# Side-chain changes in a minibinder for a bacterial siderophore-interacting protein

The target was a bacterial siderophore-interacting protein.

Target sequence: MSETNSFFKRSIKSIFSIFLTQTKVSKIVRLAENFVLIEMAGTKLKEAKWIPGCKVQVDVGNLTYRTYTPISVDKEEGKLSFLCYNRKEGPASTWIHSLKVGDPCEVFGPRESLDFSNLEGDAILFGDETSFGIAKVLQNNVKKKSYTFLELNSAEVGKEVLGHLGLTDHRMMERSLDGSHLQTMAKEMFDLISEIPDPKIFLTGRASSIQQVRAYLKDSGIPTNRLKVRSYWADGKKGLD

Starting minibinder sequence: KVPLSPEMLAEFRRLSILYGRYDKAGNNDKAAEVLREFKKIVMQLKSGDDAELLLREFIAIFQEEQK

All structures and binding effects described here were predicted rather than measured, and experiments might show otherwise.

1. S47Y/L54M altered two binder residues in the starting design, which served as the baseline. Ser47, in a loop, grazed target Phe19, while Leu54 in helix 3 rested against target Phe16. The variant ranked lower and was set aside. It could not be placed reliably on the target, so neither new contacts nor the responsible change could be identified.

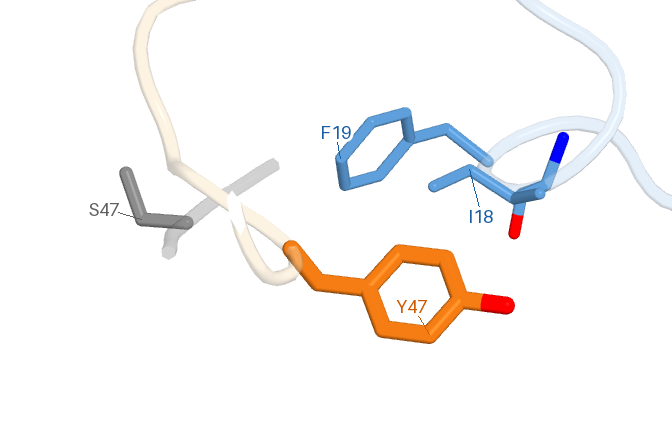
S47Y near target Ile18 and Phe19, with the variant overlaid on the baseline pose, the old side chain gray, the new one orange and target residues blue. These views use one predicted model apiece and draw its polar contacts as dashes; only those that persist from model to model count as bonds in the text.

2. In K39S/A51F, the binder gave up Lys39 of helix 2, which lightly touched target Ser14 and Ile15, and Ala51 of helix 3, which sat against target Phe19 and Phe108. The pair was predicted to diminish binding and was not kept. No dependable pose emerged. A phenyl ring may have been too large for the space a methyl group had occupied, although the loss of lysine could also have contributed.

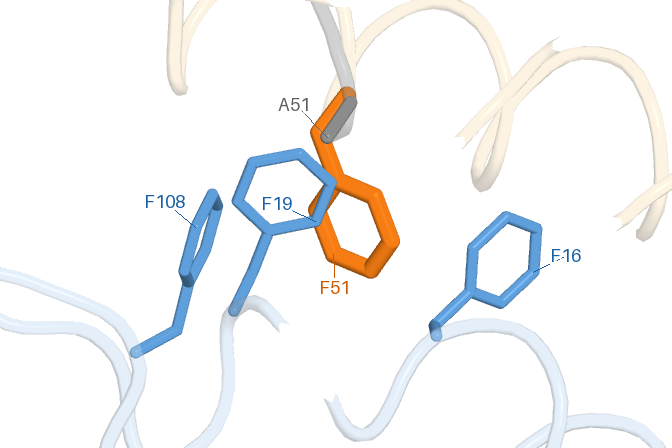
A51F with target Phe16, Phe19 and Phe108.

3. R56E/F62W changed binder helix 3, where Arg56 brushed target Gln57 and Phe62 lay against target Thr4 and Phe8. The ranking was essentially unchanged, and the baseline stayed. Glu56 made no persistent target contact, while Trp62 met target Phe8 and Leu63. Binder Tyr19 and Ala31 also gained packing against target Ser11 and Phe7, respectively. Another aromatic ring thus seemed acceptable at position 62, though the two changes might have offset each other.

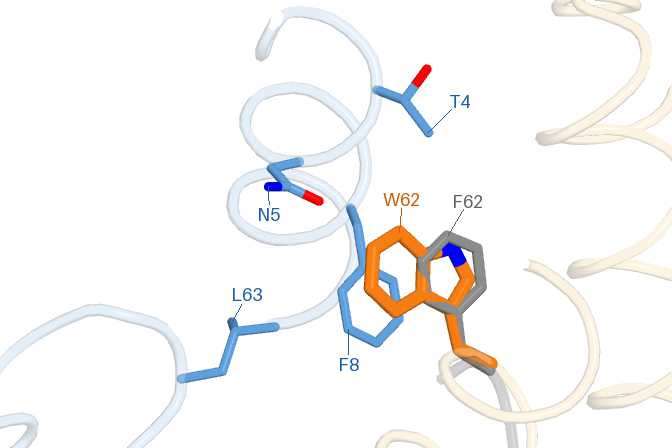
F62W with target Thr4, Asn5, Phe8 and Leu63.

4. L55W enlarged binder Leu55, a helix 3 residue nestled among target Ile12, Phe16 and Tyr65. The calculation disfavored it, and leucine was retained. The model gave no trustworthy bound arrangement, but a plausible explanation was that a broad, rigid indole could not fit a site suited to a compact, branched side chain.

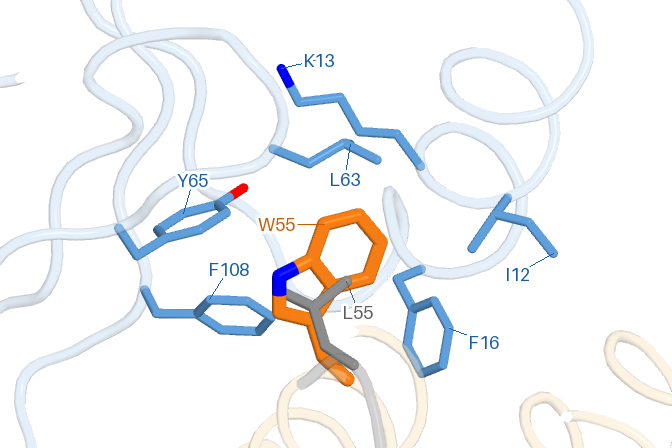
L55W with target Ile12, Lys13, Phe16, Leu63, Tyr65 and Phe108.

5. F62S put a small polar residue in place of binder Phe62, whose ring contacted target Thr4 and Phe8. The modelled interaction got weaker, and the change was dropped. Although the variant's position on the target was uncertain, serine probably offered too little nonpolar surface to cover target Phe8.

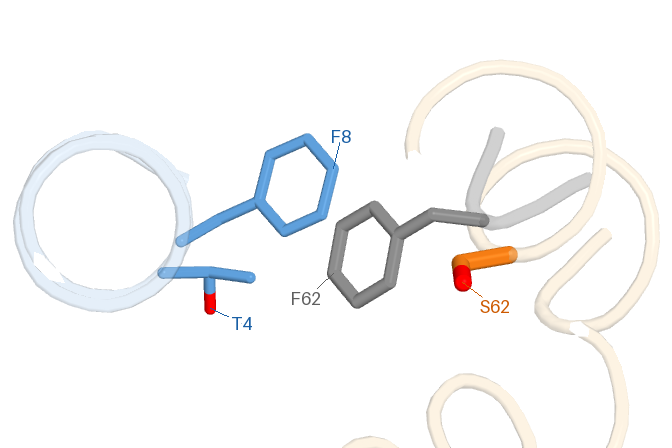
F62S near target Thr4 and Phe8, with the variant overlaid on the baseline pose.

6. D49S/L54F replaced two residues of binder helix 3: Asp49, which formed a salt bridge with target Arg111, and Leu54, which touched target Phe16. This variant ranked lower, leaving the baseline in place. Its contacts could not be assigned with confidence. Loss of the charge pair, crowding by the added ring, or both might have been responsible.

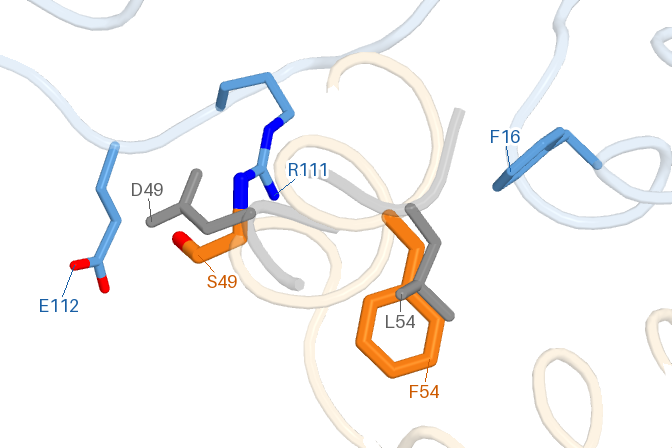
D49S/L54F with target Phe16, Arg111 and Glu112.

7. L55Y/R56N changed neighboring binder residues. Leu55 had packed against target Ile12, Phe16 and Tyr65, whereas Arg56 only just reached target Gln57. The combination was predicted to diminish binding and was discarded. No reliable complex was obtained. The result agreed with L55W in suggesting that position 55 had little room for an aromatic ring, but the effect of Asn56 could not be separated out.

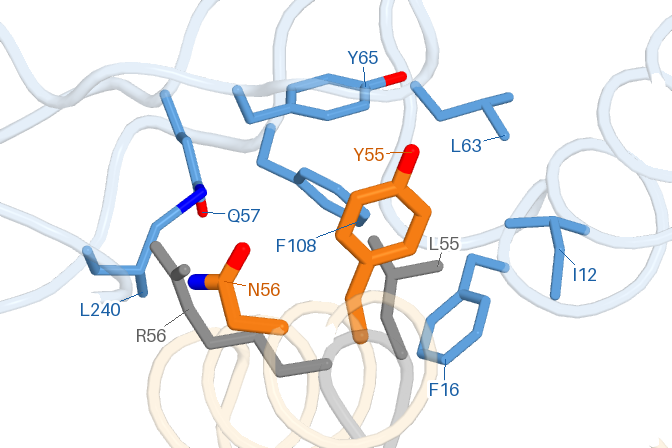
L55Y/R56N with target Ile12, Phe16, Gln57, Tyr65 and Phe108.

8. E52W replaced binder Glu52 in helix 3. The glutamate had lain against target Gln57, Phe108 and Arg111, forming a hydrogen bond with the glutamine and a salt bridge with the arginine. The change was predicted to boost binding greatly, and this variant became the baseline. Trp52 kept all three packing partners and added target Tyr65 and Asp241. Elsewhere, binder Phe12, Tyr19 and Ala31 gained packing against target Phe16, Ser11 and Phe7, respectively. Spreading an indole over this partly aromatic surface apparently more than repaid the lost polar bonds, which are often worth little when water can compete for them.

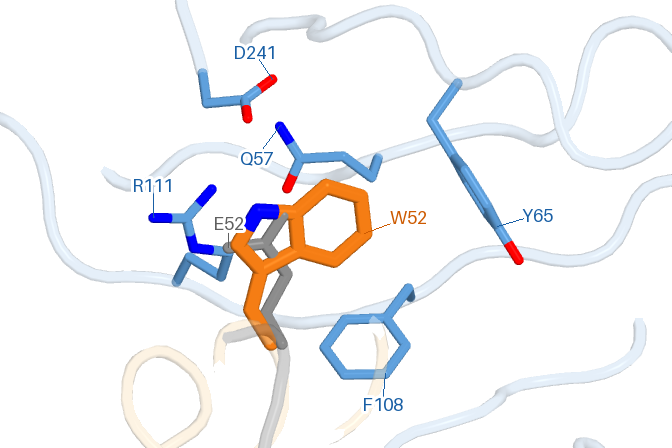
E52W with target Gln57, Tyr65, Phe108, Arg111 and Asp241.

9. F62N exchanged the ring of binder Phe62, which in this baseline rested on target Phe8, for an amide. The variant ranked far lower, so phenylalanine stayed. Asn62 still touched target Phe8, suggesting that contact alone was insufficient. As with serine, a small polar group was probably a poor substitute for a broad hydrophobic face.

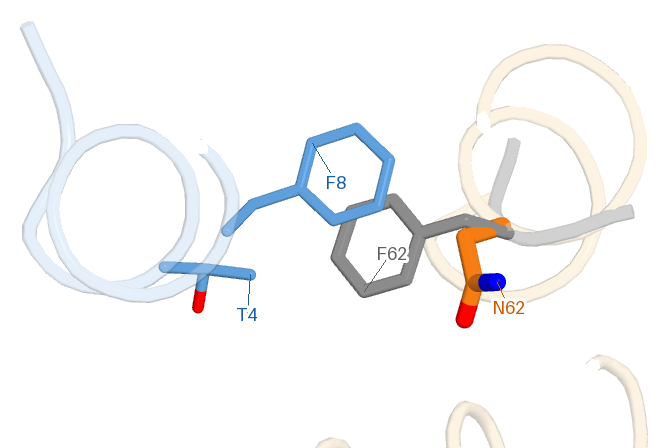
F62N with target Thr4 and Phe8.

10. K39R preserved the positive charge of binder Lys39, which now packed against target Ser14 and Ile15. Predicted binding was about the same, and the change was not carried forward. Arg39 kept both contacts and added a hydrogen bond to target Ser14, while binder Trp52 gained one to target Asp241. These bonds may have done little more than replace bonds to water.

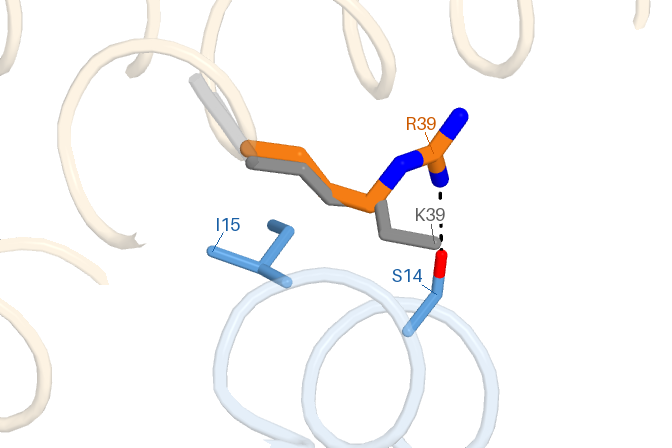
K39R with target Ser14 and Ile15.

11. L45A/L55K replaced two binder leucines. Leu45, in a loop, covered target Phe19, and Leu55 sat among target Ile12, Phe16, Tyr65 and Phe108. The modelled interaction got much weaker, and neither change was kept. Ala45 scarcely reached its partner, while Lys55 retained its neighbors and hydrogen-bonded to target Tyr65. Binder Phe12, Tyr19 and Ala31 lost the packing gained with E52W. Placing a charge in a hydrophobic site was a likely cost, though trimming position 45 may also have mattered.

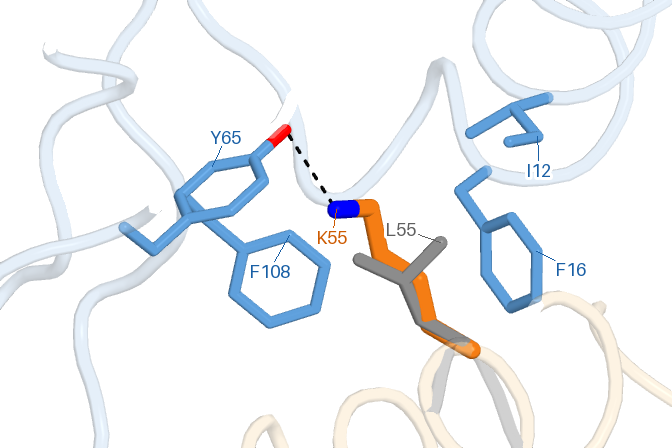
L55K with target Ile12, Phe16, Tyr65 and Phe108.

12. R56Y introduced an aromatic ring at binder Arg56, which in this baseline made only glancing contact with target Asp241. The variant was disfavored by the calculation and set aside. Tyr56 found no steady partner, and binder Trp52 lost its packing against target Asp241. A residue at the rim may therefore have mattered through its charge or its influence on a neighbor one helical turn away.

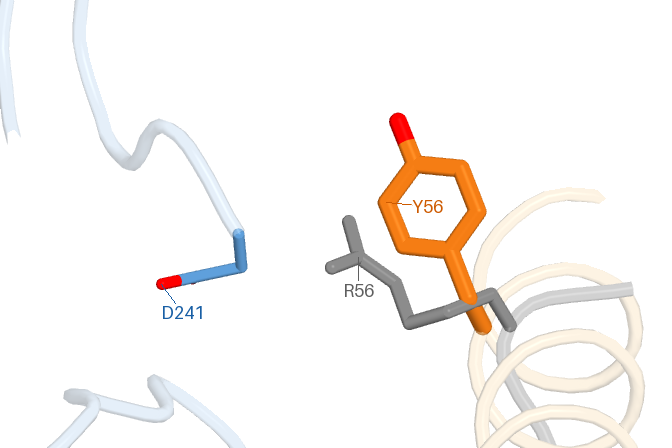
R56Y with target Asp241.

13. L35P/D49P placed prolines in binder helices 2 and 3. Leu35 had contacted target Ser11 and Ile15. Asp49 had paired with target Arg111 and hydrogen-bonded to the backbone of target Glu112, close to that residue's negative charge. The pair ranked far lower and was dropped. Pro35 kept only target Ile15, Pro49 hardly met target Arg111, and binder Ala31 and Leu45 lost their packing on target Phe7 and Phe19. Proline lacks a backbone amide hydrogen, so distortion of helix 2 may have compounded the loss of polar bonds at position 49.

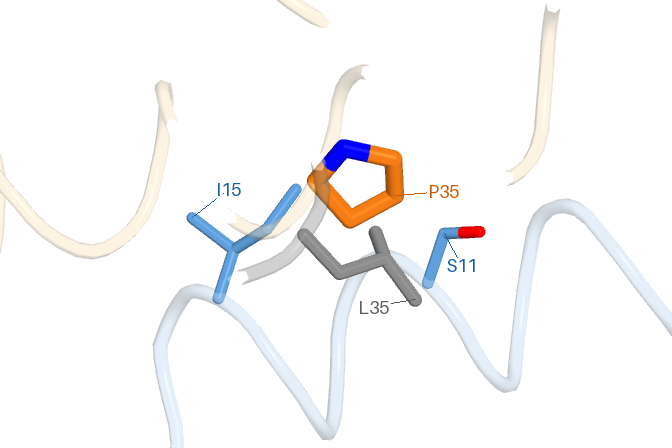
L35P with target Ser11 and Ile15.

14. F12L shortened binder Phe12, a helix 1 residue that leaned on target Phe16. This change was predicted to diminish binding, and the baseline stood. Leu12 made no lasting target contact. Binder Tyr19 and Ala31 lost packing against target Ser11 and Phe7, although binder Lys39 gained a hydrogen bond to the backbone of target Ser14. Leucine was hydrophobic too, but apparently lacked the ring's reach.

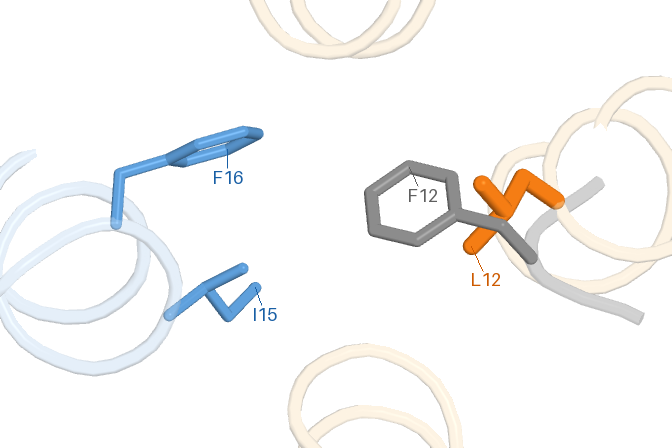
F12L with target Ile15 and Phe16.

15. R56H/I59W altered binder Arg56, which skimmed target Asp241, and Ile59, which contacted target Phe8 and Ile12 from helix 3. The modelled interaction got weaker, and the variant was not retained. His56 had no stable target contact, while Trp59 kept target Phe8 but traded Ile12 for Leu63. Binder Ala51 gained contact with target Phe16, and binder Tyr19 lost it with target Phe8. The indole may have disturbed packing around that ring, but R56Y had shown that a change at position 56 could be costly alone.

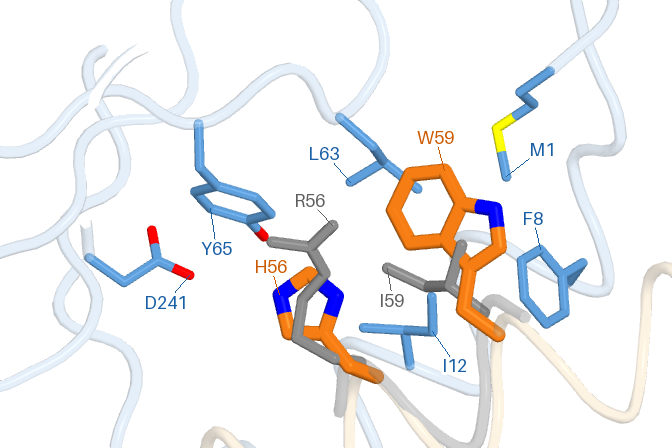
R56H/I59W with target Phe8, Ile12, Leu63, Tyr65 and Asp241.

16. D49N/I59M changed binder Asp49, which bridged to target Arg111 and bonded to the backbone of the similarly charged target Glu112, and binder Ile59, which touched target Phe8 and Ile12. The variant ranked higher and became the baseline. Asn49 hydrogen-bonded to target Arg111 and to both the side chain and backbone of Glu112, which also gained bonds from binder Ser47 and the Gly48 backbone. Met59 kept the isoleucine's partners and added target Tyr65. The neutral amide probably relieved charge repulsion, and flexible methionine may have fitted more fully, but neither change was tested alone.

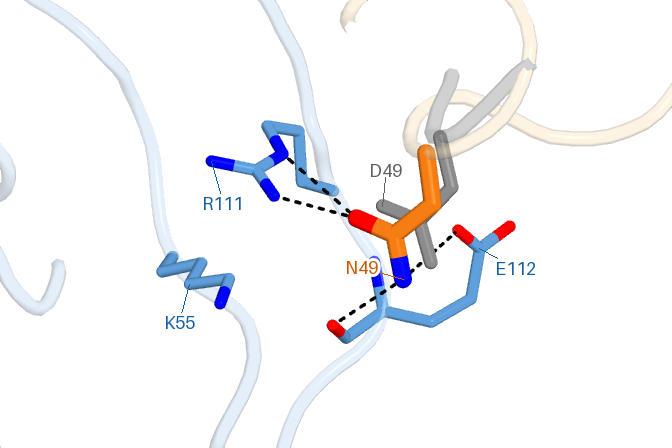
D49N with target Lys55, Arg111 and Glu112.

17. M59F/F62Y replaced binder Met59, which lay against target Phe8, Ile12 and Tyr65, and binder Phe62, which also met target Phe8. The calculation showed no clear preference, so the baseline remained. Phe59 contacted target Phe8 and Leu63, and Tyr62 stayed on target Phe8. The contacts gained and lost at position 59 may have roughly balanced, while position 62 again appeared to tolerate a different aromatic ring.

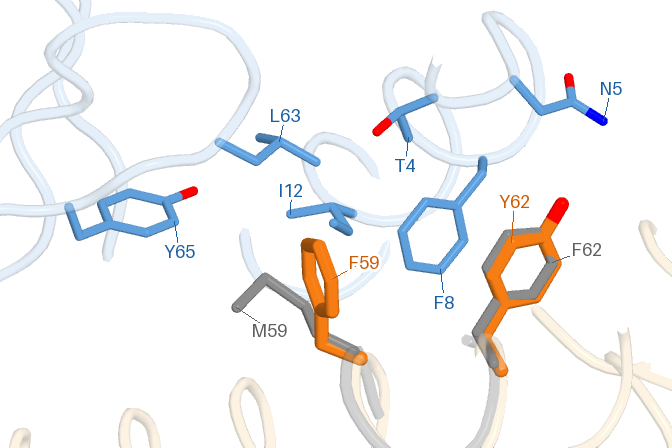
M59F/F62Y with target Thr4, Phe8, Ile12, Leu63 and Tyr65.

18. L35E/W52Q put polar side chains at two binder positions. Leu35 had rested on target Ser11 and Ile15, while Trp52 had covered target Gln57, Tyr65, Phe108 and Arg111 and hydrogen-bonded to Asp241. The variant was strongly disfavored by the calculation and was dropped. Glu35 and Gln52 hydrogen-bonded to target Ser11 and Gln57, respectively, but position 52 lost target Tyr65 and Asp241. The binder shifted, its Tyr19 leaving target Phe7 and Ser11 and its Arg56 approaching the positive charge of target Arg111. The new bonds apparently could not make up for the nonpolar surface removed, though each change's share was unknown.

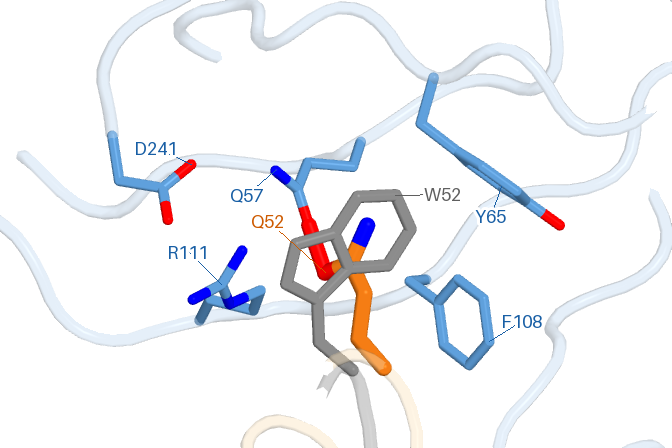
W52Q with target Gln57, Tyr65, Phe108, Arg111 and Asp241.

The best design overall was variant 16, carrying D49N/E52W/I59M. It ranked far higher than the starting design, and its interface was predicted with confidence.

Final sequence: KVPLSPEMLAEFRRLSILYGRYDKAGNNDKAAEVLREFKKIVMQLKSGNDAWLLLREFMAIFQEEQK

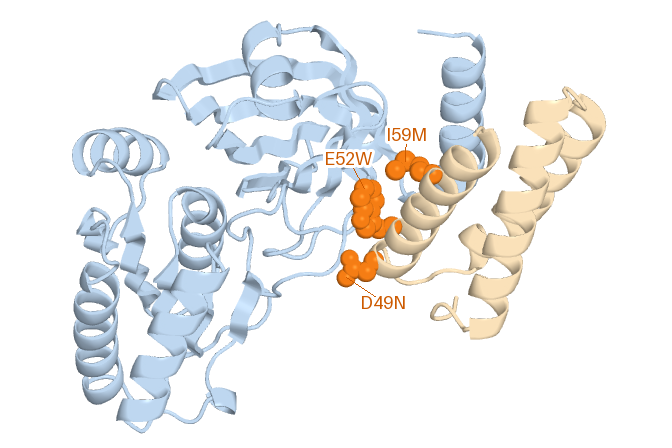
The whole final complex, with the target pale blue, the binder pale orange and the side chains that differ from the start shown as orange spheres.

The predictions favored a binder that covered the hydrophobic helical face formed by target Phe7, Phe8, Ile12, Ile15, Phe16 and Phe19, together with the nearby strand residues Tyr65 and Phe108. Binder helix 3 carried much of this interface. The clearest preferences were for tryptophan at position 52, a compact aliphatic leucine at 55 and an aromatic ring at 62. In helix 1, phenylalanine was preferred to leucine at position 12. Binder Tyr19, Phe38, Val42 and Phe58 also contacted the target helix, but were never varied.

Evidence from paired changes was less specific. It favored a neutral amide at binder position 49, facing target Arg111 and Glu112, together with methionine at 59, and it was consistent with keeping alanine at 51 and leucines at 35, 45 and 54. At the rim, lysine and arginine served about equally at 39, and no replacement improved on Arg56, which formed a salt bridge with target Asp241 in the final model.

The calculation disfavored variants with small polar residues at binder position 62, large rings or lysine at 55, tyrosine at 56, or prolines at 35 and 49. Added hydrogen bonds did not reliably raise predicted binding, and they accompanied a gain only when the hydrophobic packing was preserved as well.